# Side-chain substitutions in a minibinder against an Amycolatopsis polyketide cyclase

The site on this Amycolatopsis polyketide cyclase posed a mixed chemical problem: nonpolar side chains on its strands lay beside loops bearing both acidic and basic groups. A helical minibinder of 75 residues had to accommodate all of them. All structures were computed, and every effect on binding was judged from a predicted interface rather than measured.

Target sequence: MTVFLAGPGVTLTLTDLDASEGDLVYFTARAEGNGLAASASVMTLHGDGLGPFTAGLERDFRGWSGERVWQSARADLGLRATHHGRAVELAWTLQGREPIHDETRPWAVTVRTFVTPGEELRTFGAEVAEFLAT

Starting binder sequence: SREEQIEAFVGAFTDKEAVDVAKKLFKRFLKKNKGHPDSPKWKEAKALWEQVQKAEKEGDPDVKDLVVELMLVVI

Each mutant was built on and compared with the reference, the best design up to that point. Target residues are labelled as such; all others belong to the binder.

## 1. Q5E + F13Y

Q5, in helix 1, hydrogen-bonded to the backbone of target Q71, and loop residue F13 rested against target D23. The pair of mutations seemed inconsequential for predicted binding, and the starting design remained the reference. E5 only grazed target A73, while Y13 added a hydrogen bond to target D23, possibly offsetting the one lost.

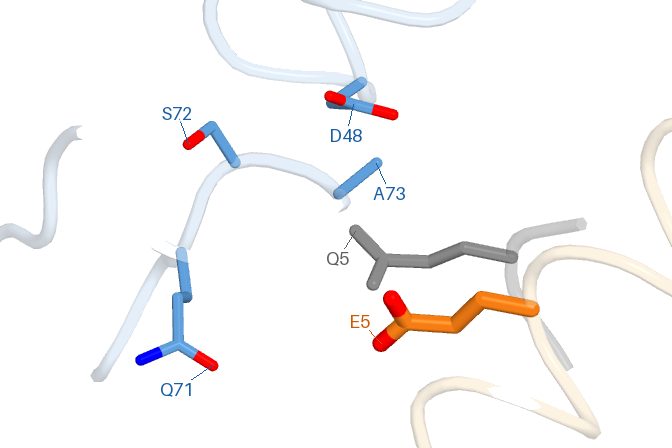
Q5E is shown with target D48, Q71, S72 and A73 (old side chain gray, new one orange, target residues blue). These views use one predicted model apiece and draw its polar contacts as dashes; the text follows the consensus of the predictions, so the two can differ.

## 2. K32A

K32, in helix 2, lay close to target R74. After K32A, predicted affinity was higher, and this mutant became the reference. A32 made no lasting contact, but V21 now met target L24, and target E21 gained packing from K24 and a salt bridge from R28. Removing repulsion between positive charges probably let helix 2 settle against the target.

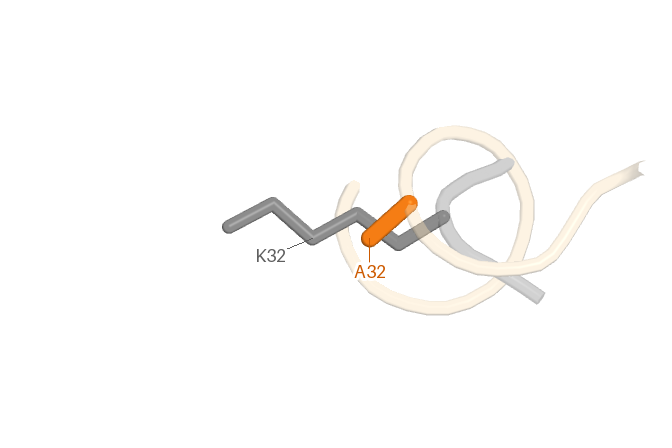
K32A is shown, with no target residue near enough to draw.

## 3. D15P

D15, early in helix 2, had no persistent target contact. D15P was predicted to be neutral for binding and was not kept. P15 also stayed clear of the target, although F9 lost contact with target H46. Proline is often tolerated near the start of a helix, which may have applied here.

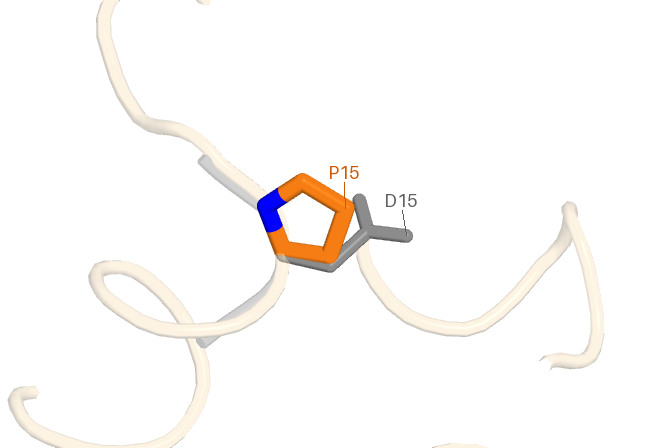
D15P is shown, with no target residue within drawing range.

## 4. F9L

F9, in helix 1, nestled against target D23, L24, L45 and H46. The F9L mutant was expected to bind far less avidly than the reference and was discarded. It could not be placed reliably on the target. Leucine presumably lacked the broad ring surface needed to span these residues.

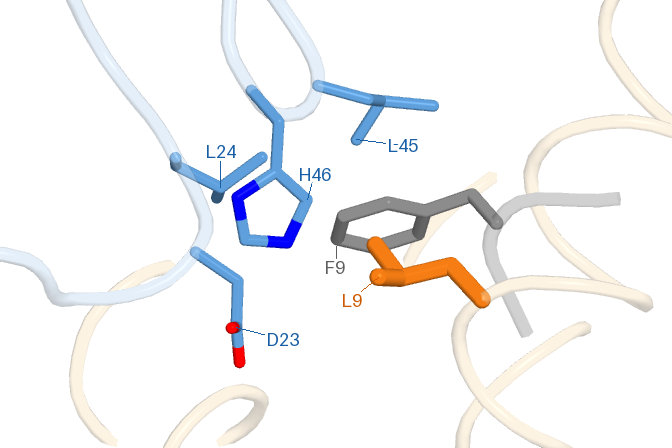
F9L is shown with target D23, L24, L45 and H46.

## 5. F13L + V21S + P37K

F13 lay against target D23 and V21, in helix 2, against target L24; loop residue P37 had no regular partner. The mutant's predicted affinity rose above that of the reference, and all three mutations were carried forward. L13 and S21 only brushed the target and K37 stayed free, while K24 gained packing against target L24. These contacts did not readily explain the gain, and no single mutation could be credited.

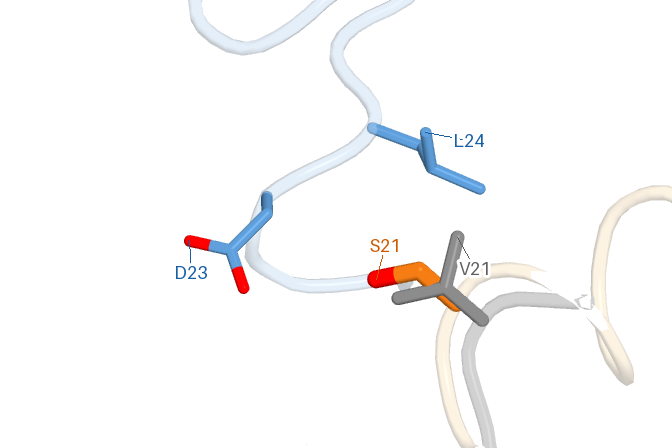
V21S is shown with target D23 and L24.

## 6. S39W + M71F

Loop residue S39 touched target I100, and M71, in helix 4, touched target L45. Together the mutations appeared strongly unfavorable to modelled binding and were dropped. W39 covered target P99 and I100, and F71 reached target L24 and L45, while K24 lost target L24. The larger rings may have disturbed the fit despite touching more residues.

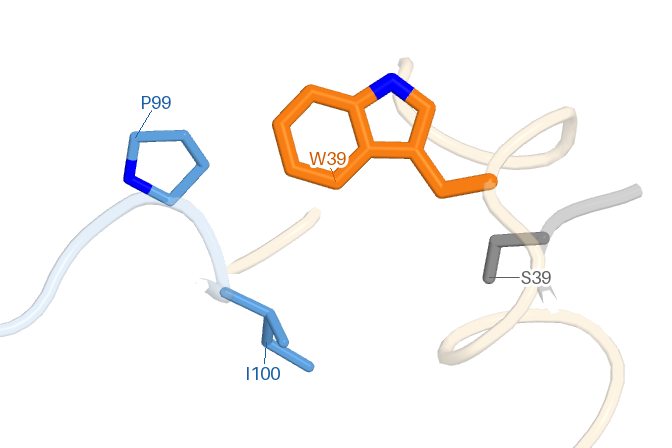
S39W is shown with target P99 and I100.

## 7. R2Y + I75V

R2, in helix 1, grazed target A73. The terminal I75 packed against target M43 and R74 and made a backbone hydrogen bond with target R97. After both mutations, computed affinity was much lower, and the reference stood. No reliable binding geometry emerged; lost packing at position 75 or a poorly accommodated ring at position 2 could have been responsible.

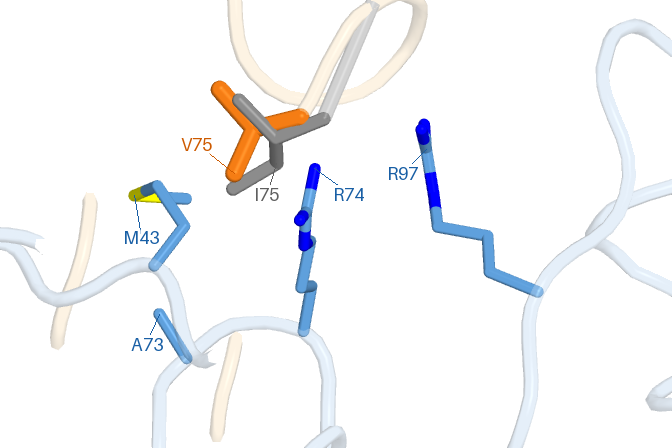
I75V is overlaid on the earlier design's pose, with target M43, A73, R74 and R97.

## 8. M71L

M71 rested on target L45. M71L was predicted to be highly detrimental to binding and was rejected. L71 made no sustained contact, and I75 picked up target L45 while losing its bond to target R97. Methionine's long, flexible, unbranched chain probably fitted where shorter leucine, and perhaps rigid phenylalanine, could not.

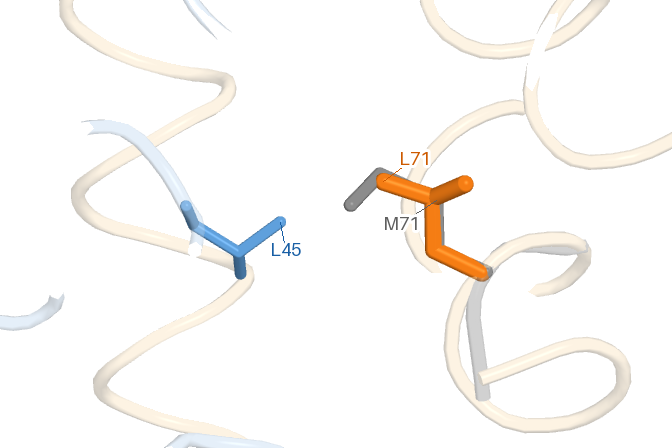
M71L is shown with target L45.

## 9. I75Y

I75 contacted target M43, R74 and R97. The I75Y mutant was expected to bind much less avidly than the reference and was set aside. Y75 packed broadly and formed hydrogen bonds with target M43, L45, D48 and R74. However, F9 and K24 lost target L24, and M71 lost target L45, suggesting that tyrosine made room for itself at the expense of existing nonpolar packing.

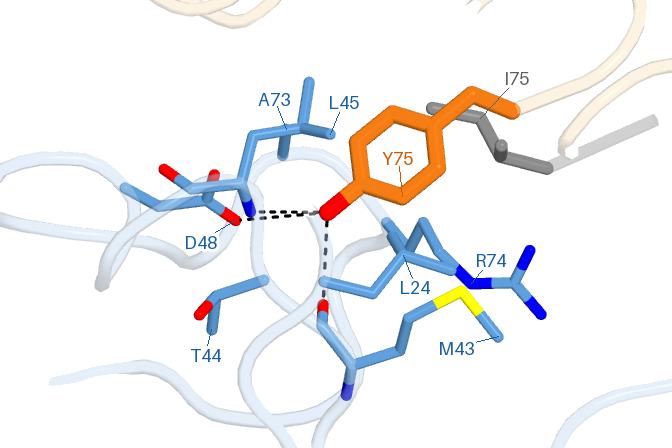
I75Y is shown with target residues including M43, L45, D48, A73 and R74.

## 10. R2F + Q5W

R2 skimmed target A73, while Q5 packed against it and bonded to the backbone of target Q71. This mutant's computed affinity sank far below that of the reference, and neither mutation was kept. Its placement was uncertain, so crowding by the aromatic rings remained only a possible explanation.

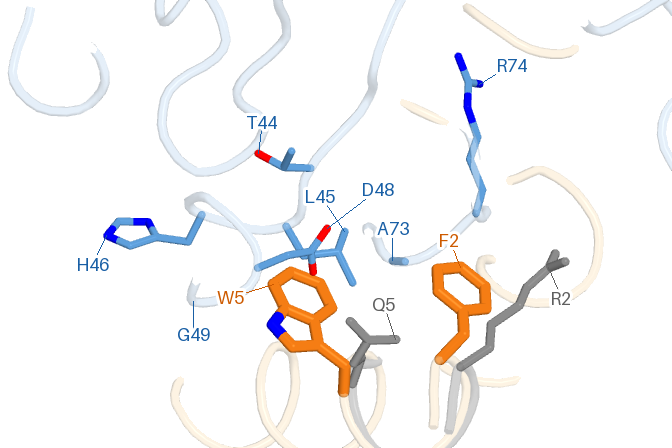
Q5W + R2F is overlaid on the earlier design's pose, with target residues including L45, H46, D48 and A73.

## 11. R28L + I75L

R28, in helix 2, formed a salt bridge with target E21 and both packed against and hydrogen-bonded to target Y26. I75 engaged target M43, R74 and R97. The combination seemed unfavorable to predicted binding and was not retained. L28 scarcely reached target L24 and Y26, and L75 lay against target L45 and R74. Losing arginine's polar bonds was a plausible cost, though inseparable from the altered terminal packing.

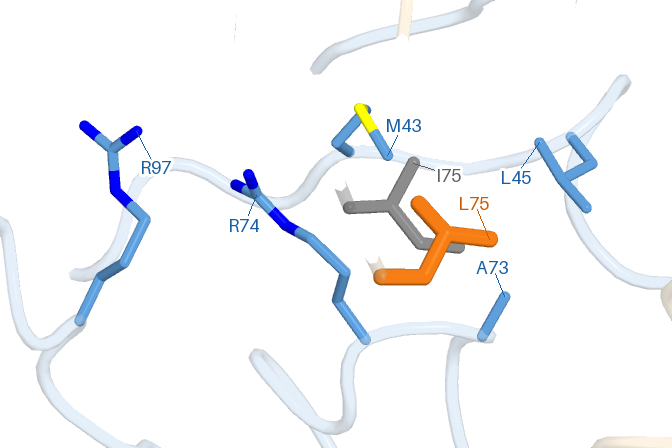
I75L is shown with target M43, L45, A73, R74 and R97.

## 12. I6M + F9L + R28K

I6, in helix 1, touched target L45; F9 spanned target D23, L24, L45 and H46; and R28 held target E21 and Y26. After the three mutations, modelled affinity was far lower, leaving the reference unchanged. No dependable complex was obtained. F9L alone had behaved similarly and may have sufficed.

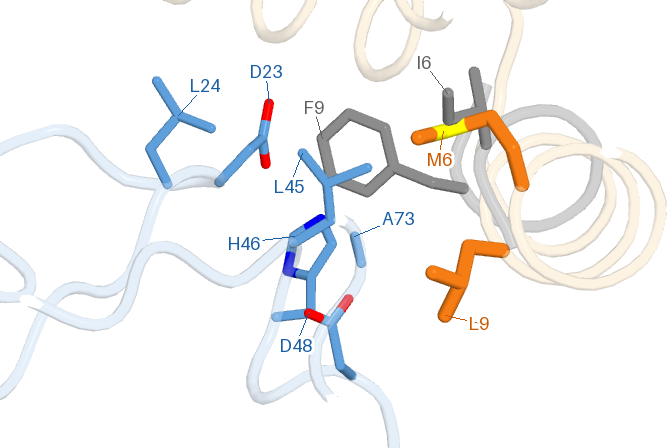
F9L + I6M is shown with target D23, L24, L45, H46, D48 and A73.

## 13. Q5K

Q5 bonded to the backbone of target Q71 and lay against target A73. Q5K was computed to be neutral for binding and was not adopted. K5 kept the packing without the hydrogen bond, suggesting, as had mutant 1, that this bond was dispensable.

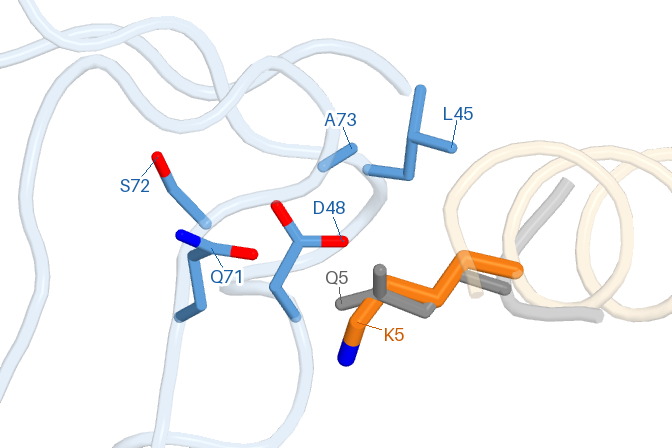
Q5K is shown with target L45, D48, Q71, S72 and A73.

## 14. R2K + L30Q

R2 lightly touched target A73, and L30, in helix 2, had no stable target contact. The double mutant was expected to bind more avidly than the reference and replaced it. K2 still grazed target A73, Q30 stayed off the interface, and I75 lost its backbone bond with target R97. The contacts did not account for the improvement.

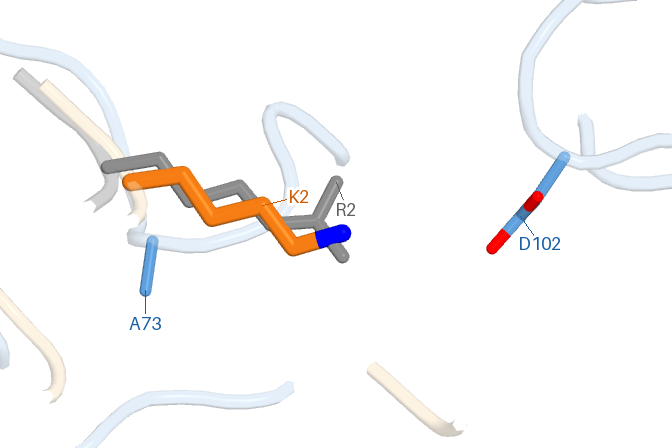
R2K is shown with target A73 and D102.

## 15. D20N

D20, in helix 2, made no consistent target contact. The D20N mutant's predicted affinity stayed level with that of the reference, so aspartate was retained. N20 likewise found no partner, implying that this charge mattered little.

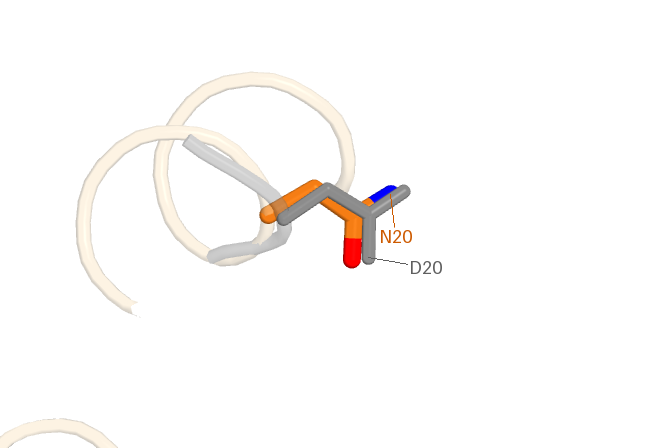
D20N is shown, with no target residue close enough to include.

## 16. F9S + K41V + I75L

F9 covered target D23, L24, L45 and H46, and I75 met target M43 and R74. K41, in helix 3, touched target I100 and formed a salt bridge with target D102. The set appeared very unfavorable to computed binding and was discarded. The binder shifted: S9 touched target L45 and bonded to target D48, V41 and L75 engaged target H101, and E17 approached the like-charged target D23. Removing the ring at position 9 probably contributed, although its effect was not isolated.

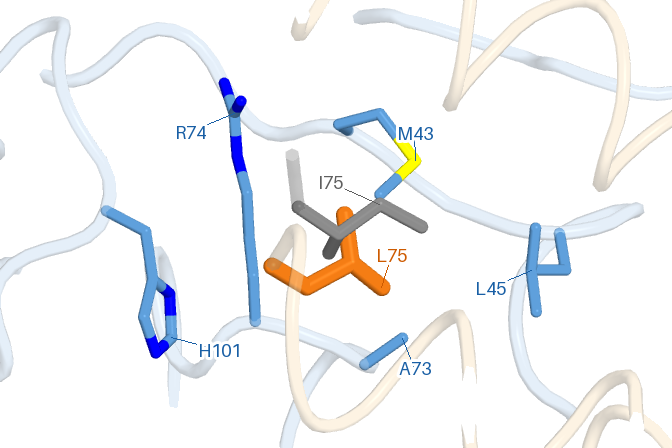
I75L is shown with target M43, L45, A73, R74 and H101.

## 17. K24R + R28L

K24, in helix 2, bonded to the backbone of target E21 and packed against target E21 and L24; R28 linked target E21 and Y26. After these mutations, predicted affinity was much lower, and the reference was kept. R24 preserved lysine's contacts, but L28 made only glancing ones, F9 lost target L24 and M71 lost target L45. This pointed to R28L, shared with mutant 11, without excluding K24R.

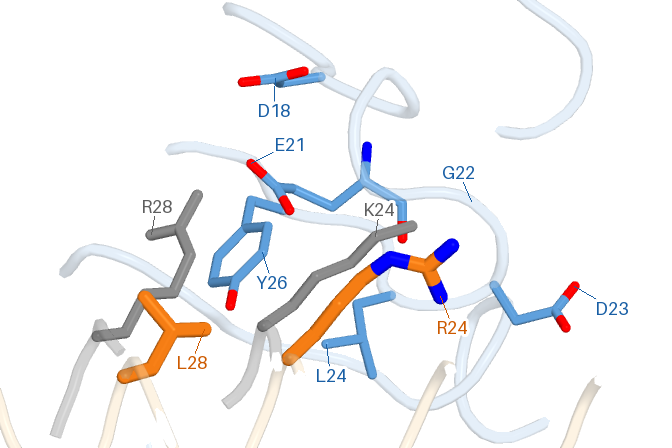
K24R + R28L is shown with target residues including E21, D23, L24 and Y26.

## 18. E17R

E17, in helix 2, had no lasting target partner. E17R was predicted to benefit binding and was carried forward. R17 formed a salt bridge with target D23, against which L13 now also packed, although K24 lost target L24. Charge reversal probably suited this acidic target loop.

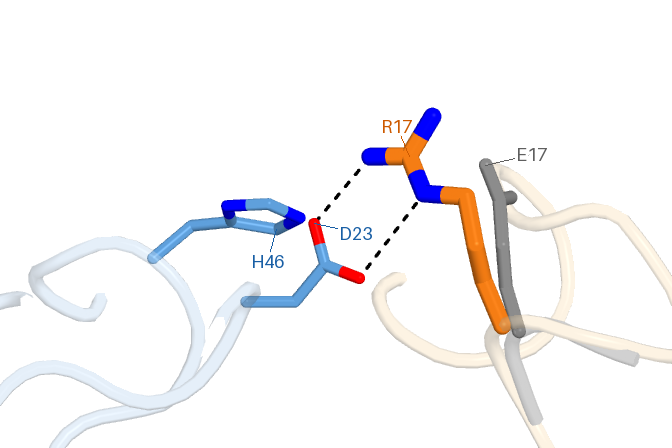
E17R is shown with target D23 and H46.

## 19. F9Y + K24R + R28K

F9 contacted target D23, L24, L45 and H46, K24 engaged target E21, and R28 held target E21 and Y26. The triple mutant was expected to bind far less avidly than the reference and was rejected. R24 kept lysine's contacts, but Y9 retained only target D23 and L45, and K28 packed without arginine's polar bonds. L13 and M71 also lost their packing. Even conservative changes apparently upset the fit, though their individual shares were unresolved.

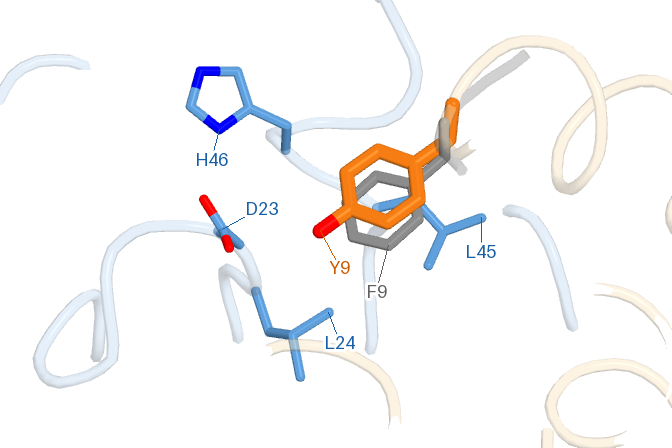
F9Y is shown with target D23, L24, L45 and H46.

## Final design and preferences of the site

Mutant 18 was the best design overall, with a confidently modelled interface and predicted binding far better than at the start. It carried R2K + F13L + E17R + V21S + L30Q + K32A + P37K.

Final binder sequence: SKEEQIEAFVGALTDKRAVDSAKKLFKRFQKANKGHKDSPKWKEAKALWEQVQKAEKEGDPDVKDLVVELMLVVI

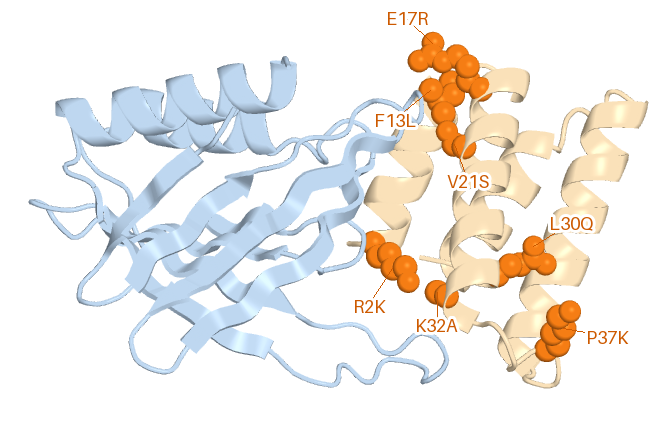
The whole final complex is shown, with the target pale blue, the binder pale orange and side chains differing from the start as orange spheres.

The predictions favored closely fitted nonpolar side chains around target L24, M43 and L45: phenylalanine at position 9, methionine at 71 and isoleucine at 75, with I6 and L25 alongside. F9L, M71L and I75Y were each very costly alone, and every combination altering these three positions also fared worse.

Around this patch, they favored complementary charge: arginine at 17 facing target D23, arginine at 28 joining target E21 and Y26 (inferred only from combined mutations), and alanine rather than lysine at 32 near target R74. N33 and H36 against target I100, and K41 paired with target D102, extended the modelled interface.

Positions 5, 13, 15 and 20 tolerated some change. The predictions argued against adding aromatic bulk at positions 2, 5, 39 and 71, although it was tested only in pairs, and against gaining new contacts at the expense of the packing on target L24 and L45.